Scientist: The target is a DUF306 domain-containing protein from Cellulomonas: MTDPTGTWRLVLLDGRPPASDTHGPVTLTFDGDGMLYGMAGVNRVRATWSADADDQLAVGPLVSTMMAGPDDAMATERDLLALLSVRLAATVDDGGLRLVSEDGTEAVLVPEDPLRSV

The starting design is a 94-residue minibinder: RLFEQVGVTEEEFEARMARQAERDRPEYERPGTSIVAFLFNPRTGEAEPREVAGTASPEKVRRDLAEILAVLRAAAREGDIPAPFVRVLISPPQ

In silico complex, binder last:
């Protein structure tokens, strides 16, 4: 079973890099207790997560703060949260984590040190 | 009562909710998807949920609300406390 636990930095979303004006790196942490949290662009995000048989990732309802930021960063955040709101195939290898939706939209992430995102 | 605890007027909350619904329009136009906003006191764990927009069933919203509150309370225990305005995207299972 693929294990997505760890802290990951977003490098591609649907073939494009995240906006350059996000509030720091866009990161997602999947912890071993079934919690997902991170920085989605402007807002911090939290949810539960679980992995099904067949390496399918399911993320529960996505909770975020409601801060406003630059339009491009908000668009990156919206697109990332939309991707996380559907069932995803997760692949972990030496180069990182790939999340792919049924319609083929994907996110590519690389390992990141667990940063204090506070 | 919660509004007083977190220092927000009901009018300010409603204005923020309207703005958020406009920003989230592409997401909640998907069938079975709703945006719900909360006024949340991270110190006490009290929340006042409101449905802003969308078509998720009341049963789905109610079920997800319990999970959402558990997530918020866990974040408060870990010191990762959201701001008093919190939004949630509720989507159908895929």
């Amino acid at each position: 079973m693929t294990d997505p636990t760890g802290t990951w930095r977003l490098v591609l979303l649907d073939g494009r890099p995240p906006a350059s004006d996000t509030h720091g790196p866009v990161t997602l942490t999947f912890d071993g207790d079934g919690m997902l949290y991170g920085m989605a662009g402007v807002n911090r995000v939290r949810a539960t997560w679980s992995a099904d048989a067949d390496d399918q990732l399911a993320v529960g309802p996505l909770v975020s703060t409601m801060m406003a930021g630059p339009d491009d960063a908000m668009a990156t955040e919206r697109d990332l949260l939309a991707l996380l709101s559907v069932r995803l195939a997760a692949t972990v290898d030496d180069g990182g984590l790939r999340l792919v939706s049924e319609d083929g939209t994907e996110a590519v992430l690389v390992p990141e040190d667990p940063l204090r995102s506070v | 009562r919660l509004f007083e605890q977190v220092g927000v007027t009901e009018e300010e909350f409603e204005a923020r909710m309207a703005r958020q619904a406009e920003r989230d329009r592409p997401e909640y136009e998907r069938p079975g998807t709703s945006i719900v906003a909360f006024l949340f006191n991270p110190r006490t764990g009290e929340a006042e949920p409101r449905e802003v927009a969308g078509t998720a069933s009341p049963e789905k919203v109610r079920r997800d609300l319990a999970e959402i509150l558990a997530v918020l309370r866990a974040a408060a225990r870990e010191g990762d406390i959201p701001a008093p305005f919190v939004r949630v995207l509720i989507s159908p299972p895929q």

Where do they meet?

Colleague: The binder's third strand pairs with the target's backbone at L62 and S64, while its third helix covers target P61 and V63 and reaches R46 and T48. Its second helix touches target M66 and R78. All structures and outcomes here come from computer prediction, not from measurement.

Scientist: What does E67Y do in the binder's third helix?

Colleague: It scores far below the start. The glutamate hydrogen-bonds to target T48 and rests against P61, whereas the variant has no reliable predicted placement. A bulky ring may suit that polar contact poorly.

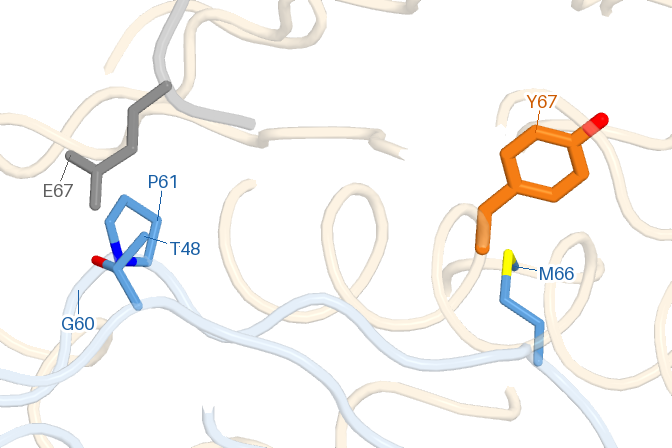
E67Y is overlaid on the earlier pose near target T48, G60, P61 and M66, with the old side chain gray, the new one orange and target residues blue. Throughout, dashed lines are the polar contacts of just the one model drawn; the text goes by what most predictions agree on, which may be fewer bonds.

Scientist: And D64L, a turn earlier?

Colleague: The modelled interface deteriorates sharply. The aspartate lies against target P61. Leucine might seem a natural partner for proline, but the variant cannot be positioned with confidence, so the contacts leave the loss unexplained.

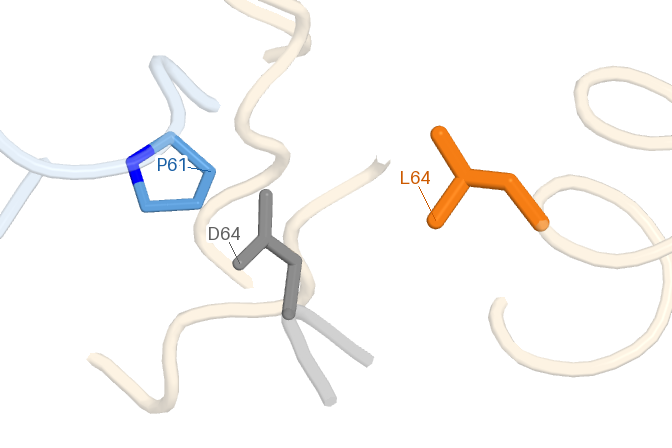
D64L is overlaid on the earlier pose beside target P61.

Scientist: What about E27L, in the second helix?

Colleague: The modelled interface improves greatly, and this becomes the parent sequence on which further mutations are made. Glutamate touches only target R78, while leucine also reaches A82. Binder P26 now meets target R78, binder R30 hydrogen-bonds to the backbone of target A82, and binder I81 touches target T65. This target helix apparently prefers nonpolar packing, along the arginine's stem and the alanine, to an opposite charge.

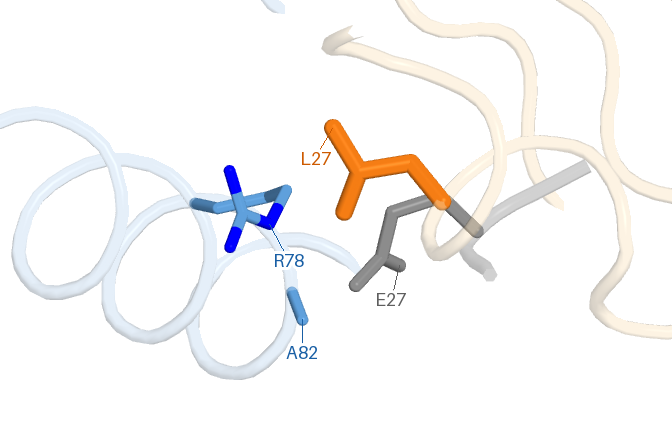
E27L is shown with target R78 and A82.

Scientist: How does P26D/I68R/D80E/F85L fare?

Colleague: It scores far below the parent sequence. In the parent, binder P26 touches target R78, binder I68 covers target P61 and V63, and the binder's loop residue D80 forms salt bridges with target R44 and R46. Binder F85 pairs its backbone with target M66. The variant's placement is uncertain. Charge on a nonpolar patch could be costly, but no single mutation can be blamed.

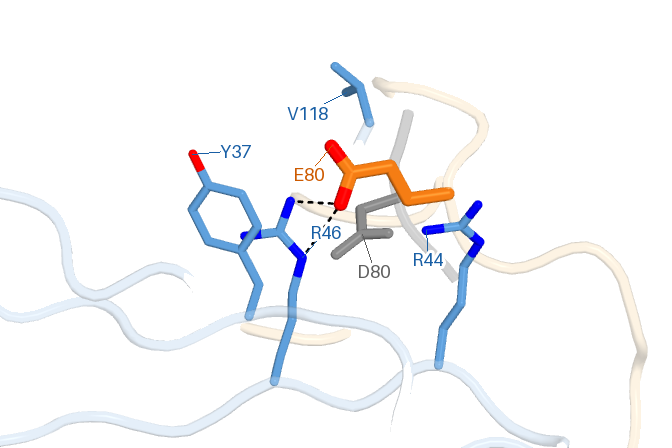
D80E is shown with target Y37, R44, R46 and V118.

Scientist: What happens with I68N alone, in the third helix?

Colleague: There is a large deterioration. Asparagine keeps contact with target V63 but loses P61, and neighboring binder E67 loses its hydrogen bond to target T48. A polar amide is probably a poor match for this hydrophobic surface.

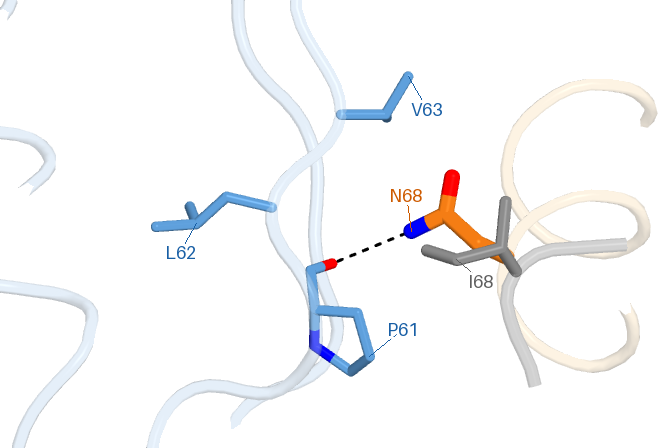
I68N is shown with target P61, L62 and V63.

Scientist: And P26A, in the second helix?

Colleague: That step scores below the parent sequence. Alanine does not maintain proline's contact with target R78, and binder E78 loses its salt bridge to target R46. New contacts with target T65 and M66 do not make up the difference. The proline ring may supply both packing and local shape.

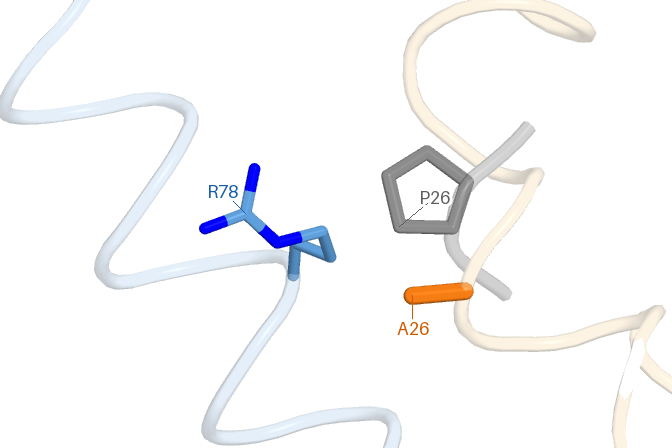
P26A is shown beside target R78.

Scientist: What comes of L27Y/R30S/V88S/S91Q?

Colleague: The modelled interface deteriorates severely, with no dependable pose. The step replaces the leucine against target R78 and A82, the arginine bonded to target A82 and S85, the valine on target V63, and a serine that only grazes target S85. Several contacts are at risk together, and their effects cannot be separated.

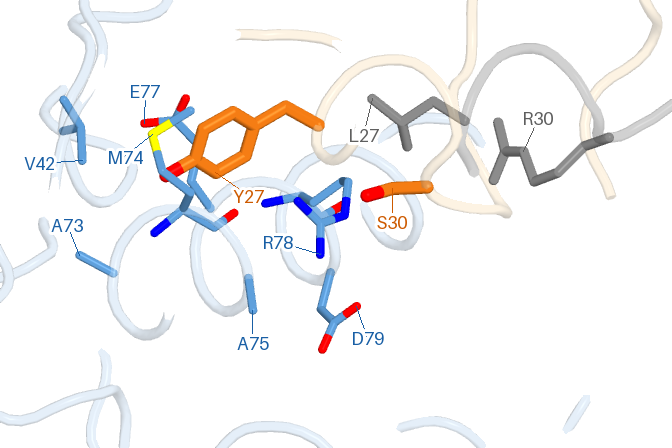
L27Y/R30S is overlaid on the earlier pose near target V42, A73, M74, A75, E77, R78 and D79.

Scientist: How about F38L, in the first strand?

Colleague: It scores about level with the parent sequence and is not kept. Neither side chain consistently touches the target. Elsewhere, a contact with target L62 appears while some with T65 and M66 disappear.

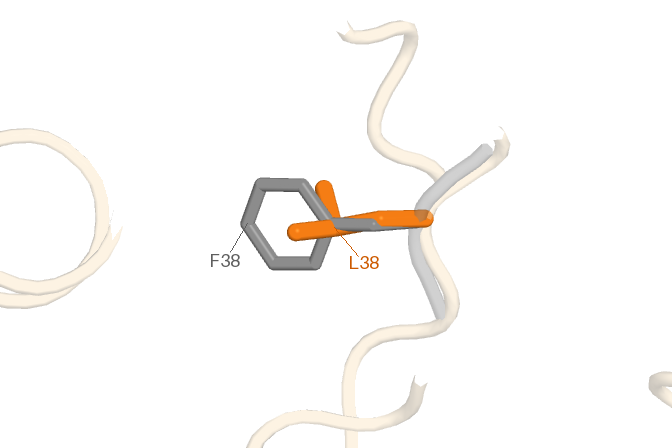
F38L is shown with no target residue near enough to draw.

Scientist: And Q20L/R30E/V86L/R87A?

Colleague: This one falls far below the parent sequence, and the binder shifts. Both new leucines touch target M66, but binder E30 loses the arginine's hydrogen bonds to target A82 and S85. Binder A87 gives up hydrogen bonds to target S64 and a salt bridge to target E77. The salt bridges to target R46 also go. Losing the two arginines is a plausible cause, though neither is isolated.

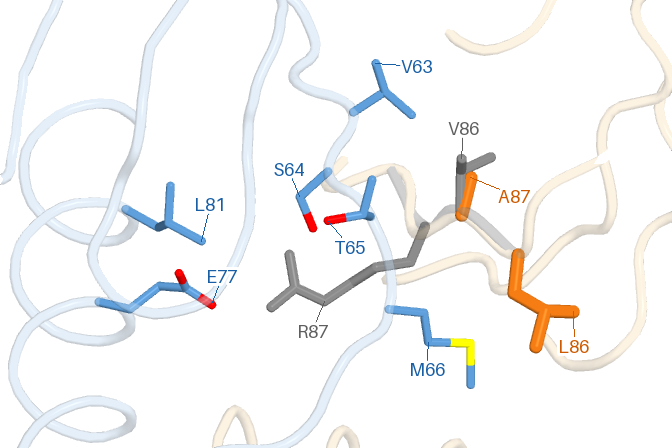
V86L/R87A is shown with target V63, S64, T65, M66, E77 and L81.

Scientist: What does M17K/Q20R/R87A/L89N do?

Colleague: The modelled interface deteriorates. In the second helix, R20 gains hydrogen bonds to target S64 and T65, while K17 hardly reaches target M66. In the third strand, A87 again loses the arginine's bonds, and N89 loses backbone pairing with target L62 and packing against L62, L81 and S85. The strand's losses may outweigh the helix's gains.

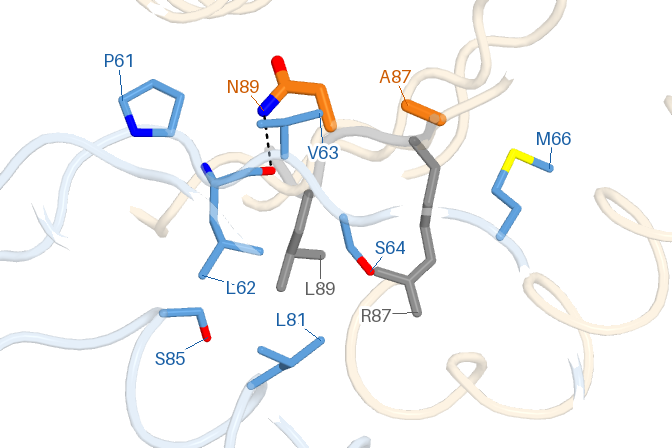
R87A/L89N is shown with target P61, L62, V63, S64, M66, L81 and S85.

Scientist: What about L27K, in the second helix?

Colleague: Lysine scores far below leucine. It still touches target R78 but misses A82, and the contacts that binder P26 and R30 gain alongside leucine vanish. Since both glutamate and lysine trail leucine, hydrophobic fit seems to matter more here than either charge.

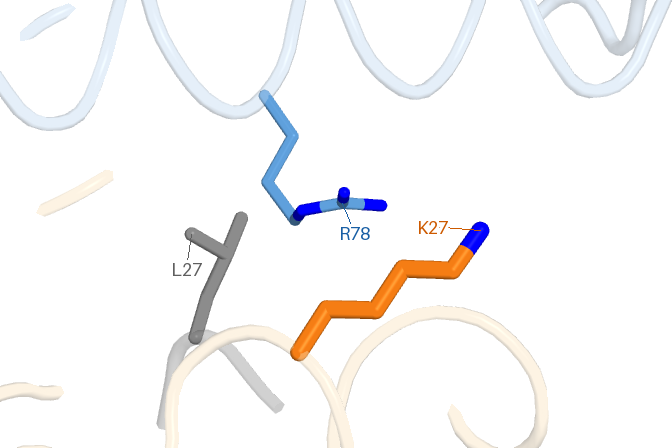
L27K is shown beside target R78, with the old binder overlaid on the new pose.

Scientist: And S91P, in the loop after the third strand?

Colleague: The modelled interface improves, so P91 joins L27 in the parent sequence. Serine only brushes target S85, whereas proline rests against both P61 and S85. Its ring adds nonpolar surface and may steady the loop, apparently outweighing a lost contact with target M66 and a lost salt bridge to R46.

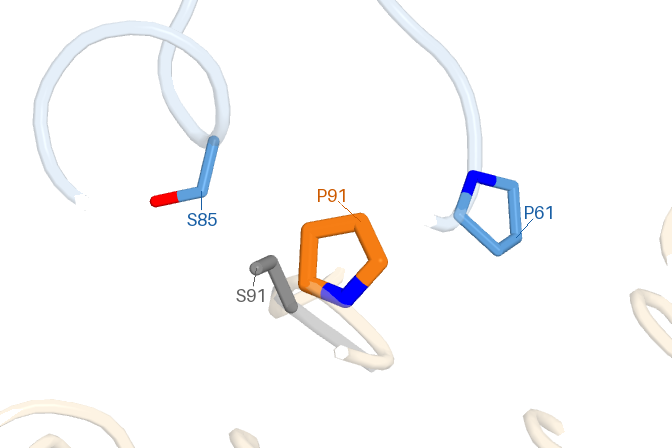
S91P is shown with target P61 and S85.

Scientist: How does L27G/E67L/V71A/R87E compare?

Colleague: It scores far below the new parent sequence and has no trustworthy placement. The step removes the leucine against target R78, L81 and A82, and the glutamate bonded to target T48. It also shrinks the valine covering target M35, R46, A47 and V63, and reverses the charge facing target E77. Any of these could contribute.

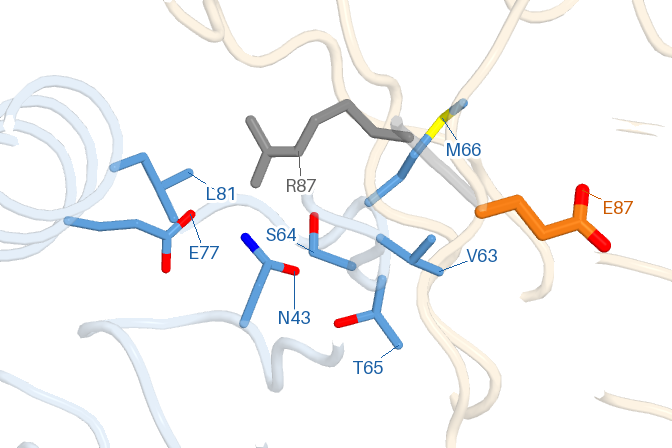
R87E is overlaid on the earlier pose near target N43, V63, S64, T65, M66, E77 and L81.

Scientist: What does F38L do on this parent sequence?

Colleague: Here the modelled interface deteriorates. Position 38 still makes no lasting target contact, so the effect is presumably indirect. Binder E67 and V71 lose packing against target T48, A47 and V63, although other residues gain some against target R46 and V63.

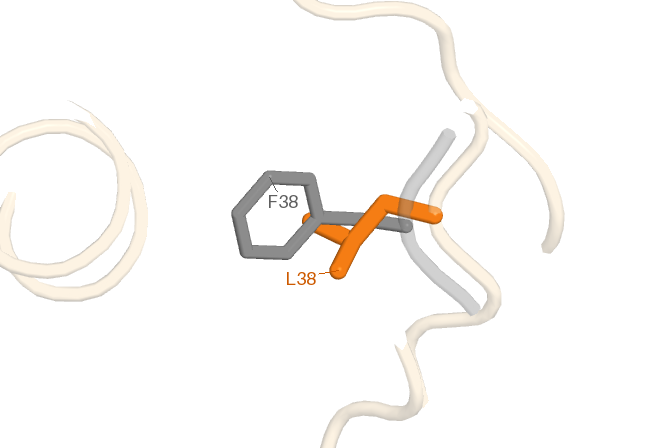
F38L is shown with no target residue in drawing range.

Scientist: And A37Y/F38L/I68G/V88I?

Colleague: It scores above the parent sequence, and all four mutations carry forward. In the first strand, binder Y37 lies against target M66, which alanine scarcely reaches and L38 only skims. Binder G68 largely gives up target P61, while binder I88 keeps target V63 but not P61. Binder F13 gains contact with target M66, and the salt bridge from binder E78 to target R46 returns, though some packing elsewhere is lost. Fuller cover of the methionine may help, but no mutation earns the credit alone. In this combination, position 68 needs no large side chain.

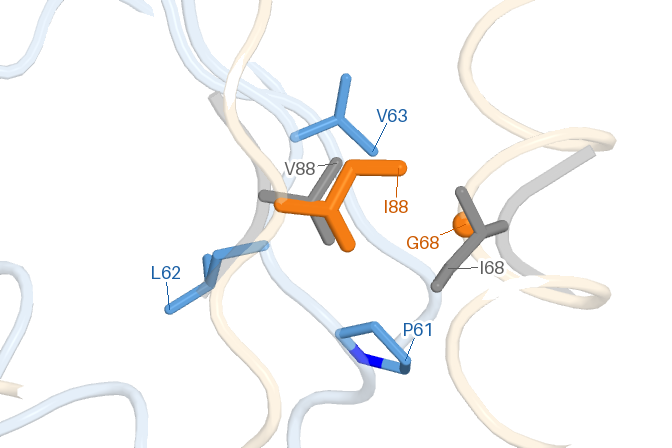
I68G/V88I is shown with target P61, L62 and V63.

Scientist: What about R16G, in the second helix?

Colleague: The modelled interface holds about steady, and the parent sequence stays. Glycine loses the arginine's contact with target M66, and binder I81 leaves target V63, suggesting that both contacts are dispensable here.

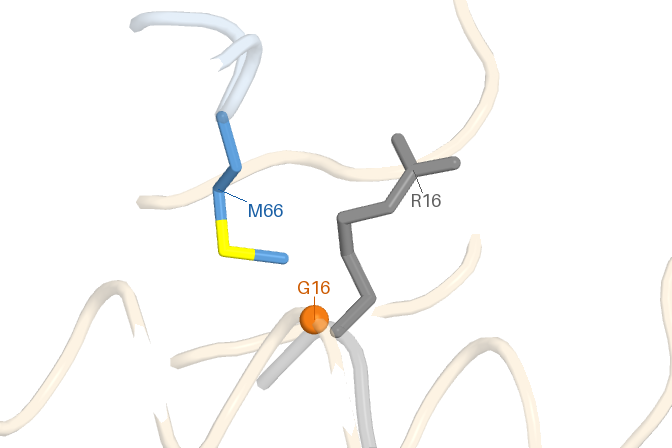
R16G is shown beside target M66.

Scientist: Which design is best overall?

Colleague: The one carrying E27L/A37Y/F38L/I68G/V88I/S91P, which scores far above the start and has a confidently predicted interface: RLFEQVGVTEEEFEARMARQAERDRPLYERPGTSIVYLLFNPRTGEAEPREVAGTASPEKVRRDLAEGLAVLRAAAREGDIPAPFVRILIPPPQ

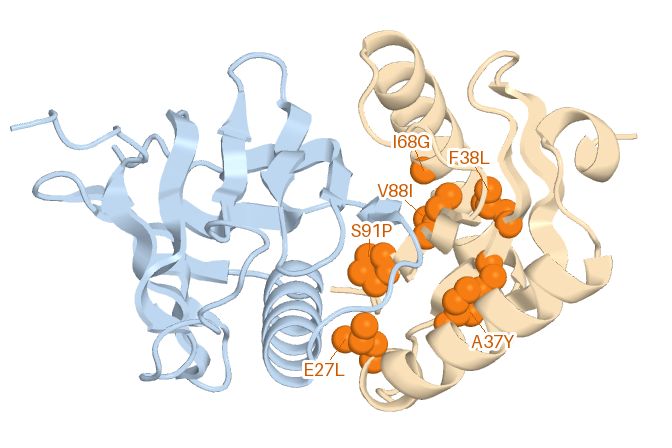
The final complex shows the target in pale blue and the binder in pale orange, with side chains that differ from the start as orange spheres.

Scientist: So what does this target want from a binder?

Colleague: The predictions favor a strand whose residues 85, 87 and 89 pair with the target's backbone at M66, S64 and L62. Arginine at binder 87 reaches target E77, and hydrophobic residues at 88 and 89 cover target V63 and L62, though that evidence comes from combined mutations. The clearest individual preferences are leucine at binder 27 against the target helix and prolines at 26 and 91.

They also favor keeping binder D64 and E67 beside target P61 and T48. The best model has binder R30 hydrogen-bonding to target A82 and S85, acidic residues at 78 and 80 facing the target's R44 and R46 patch, and aromatic rings around target M66. The predictions argue against charge at binder 27, leucine at 64, tyrosine at 67, asparagine at 68, and combinations that strip out the arginines at 30 or 87.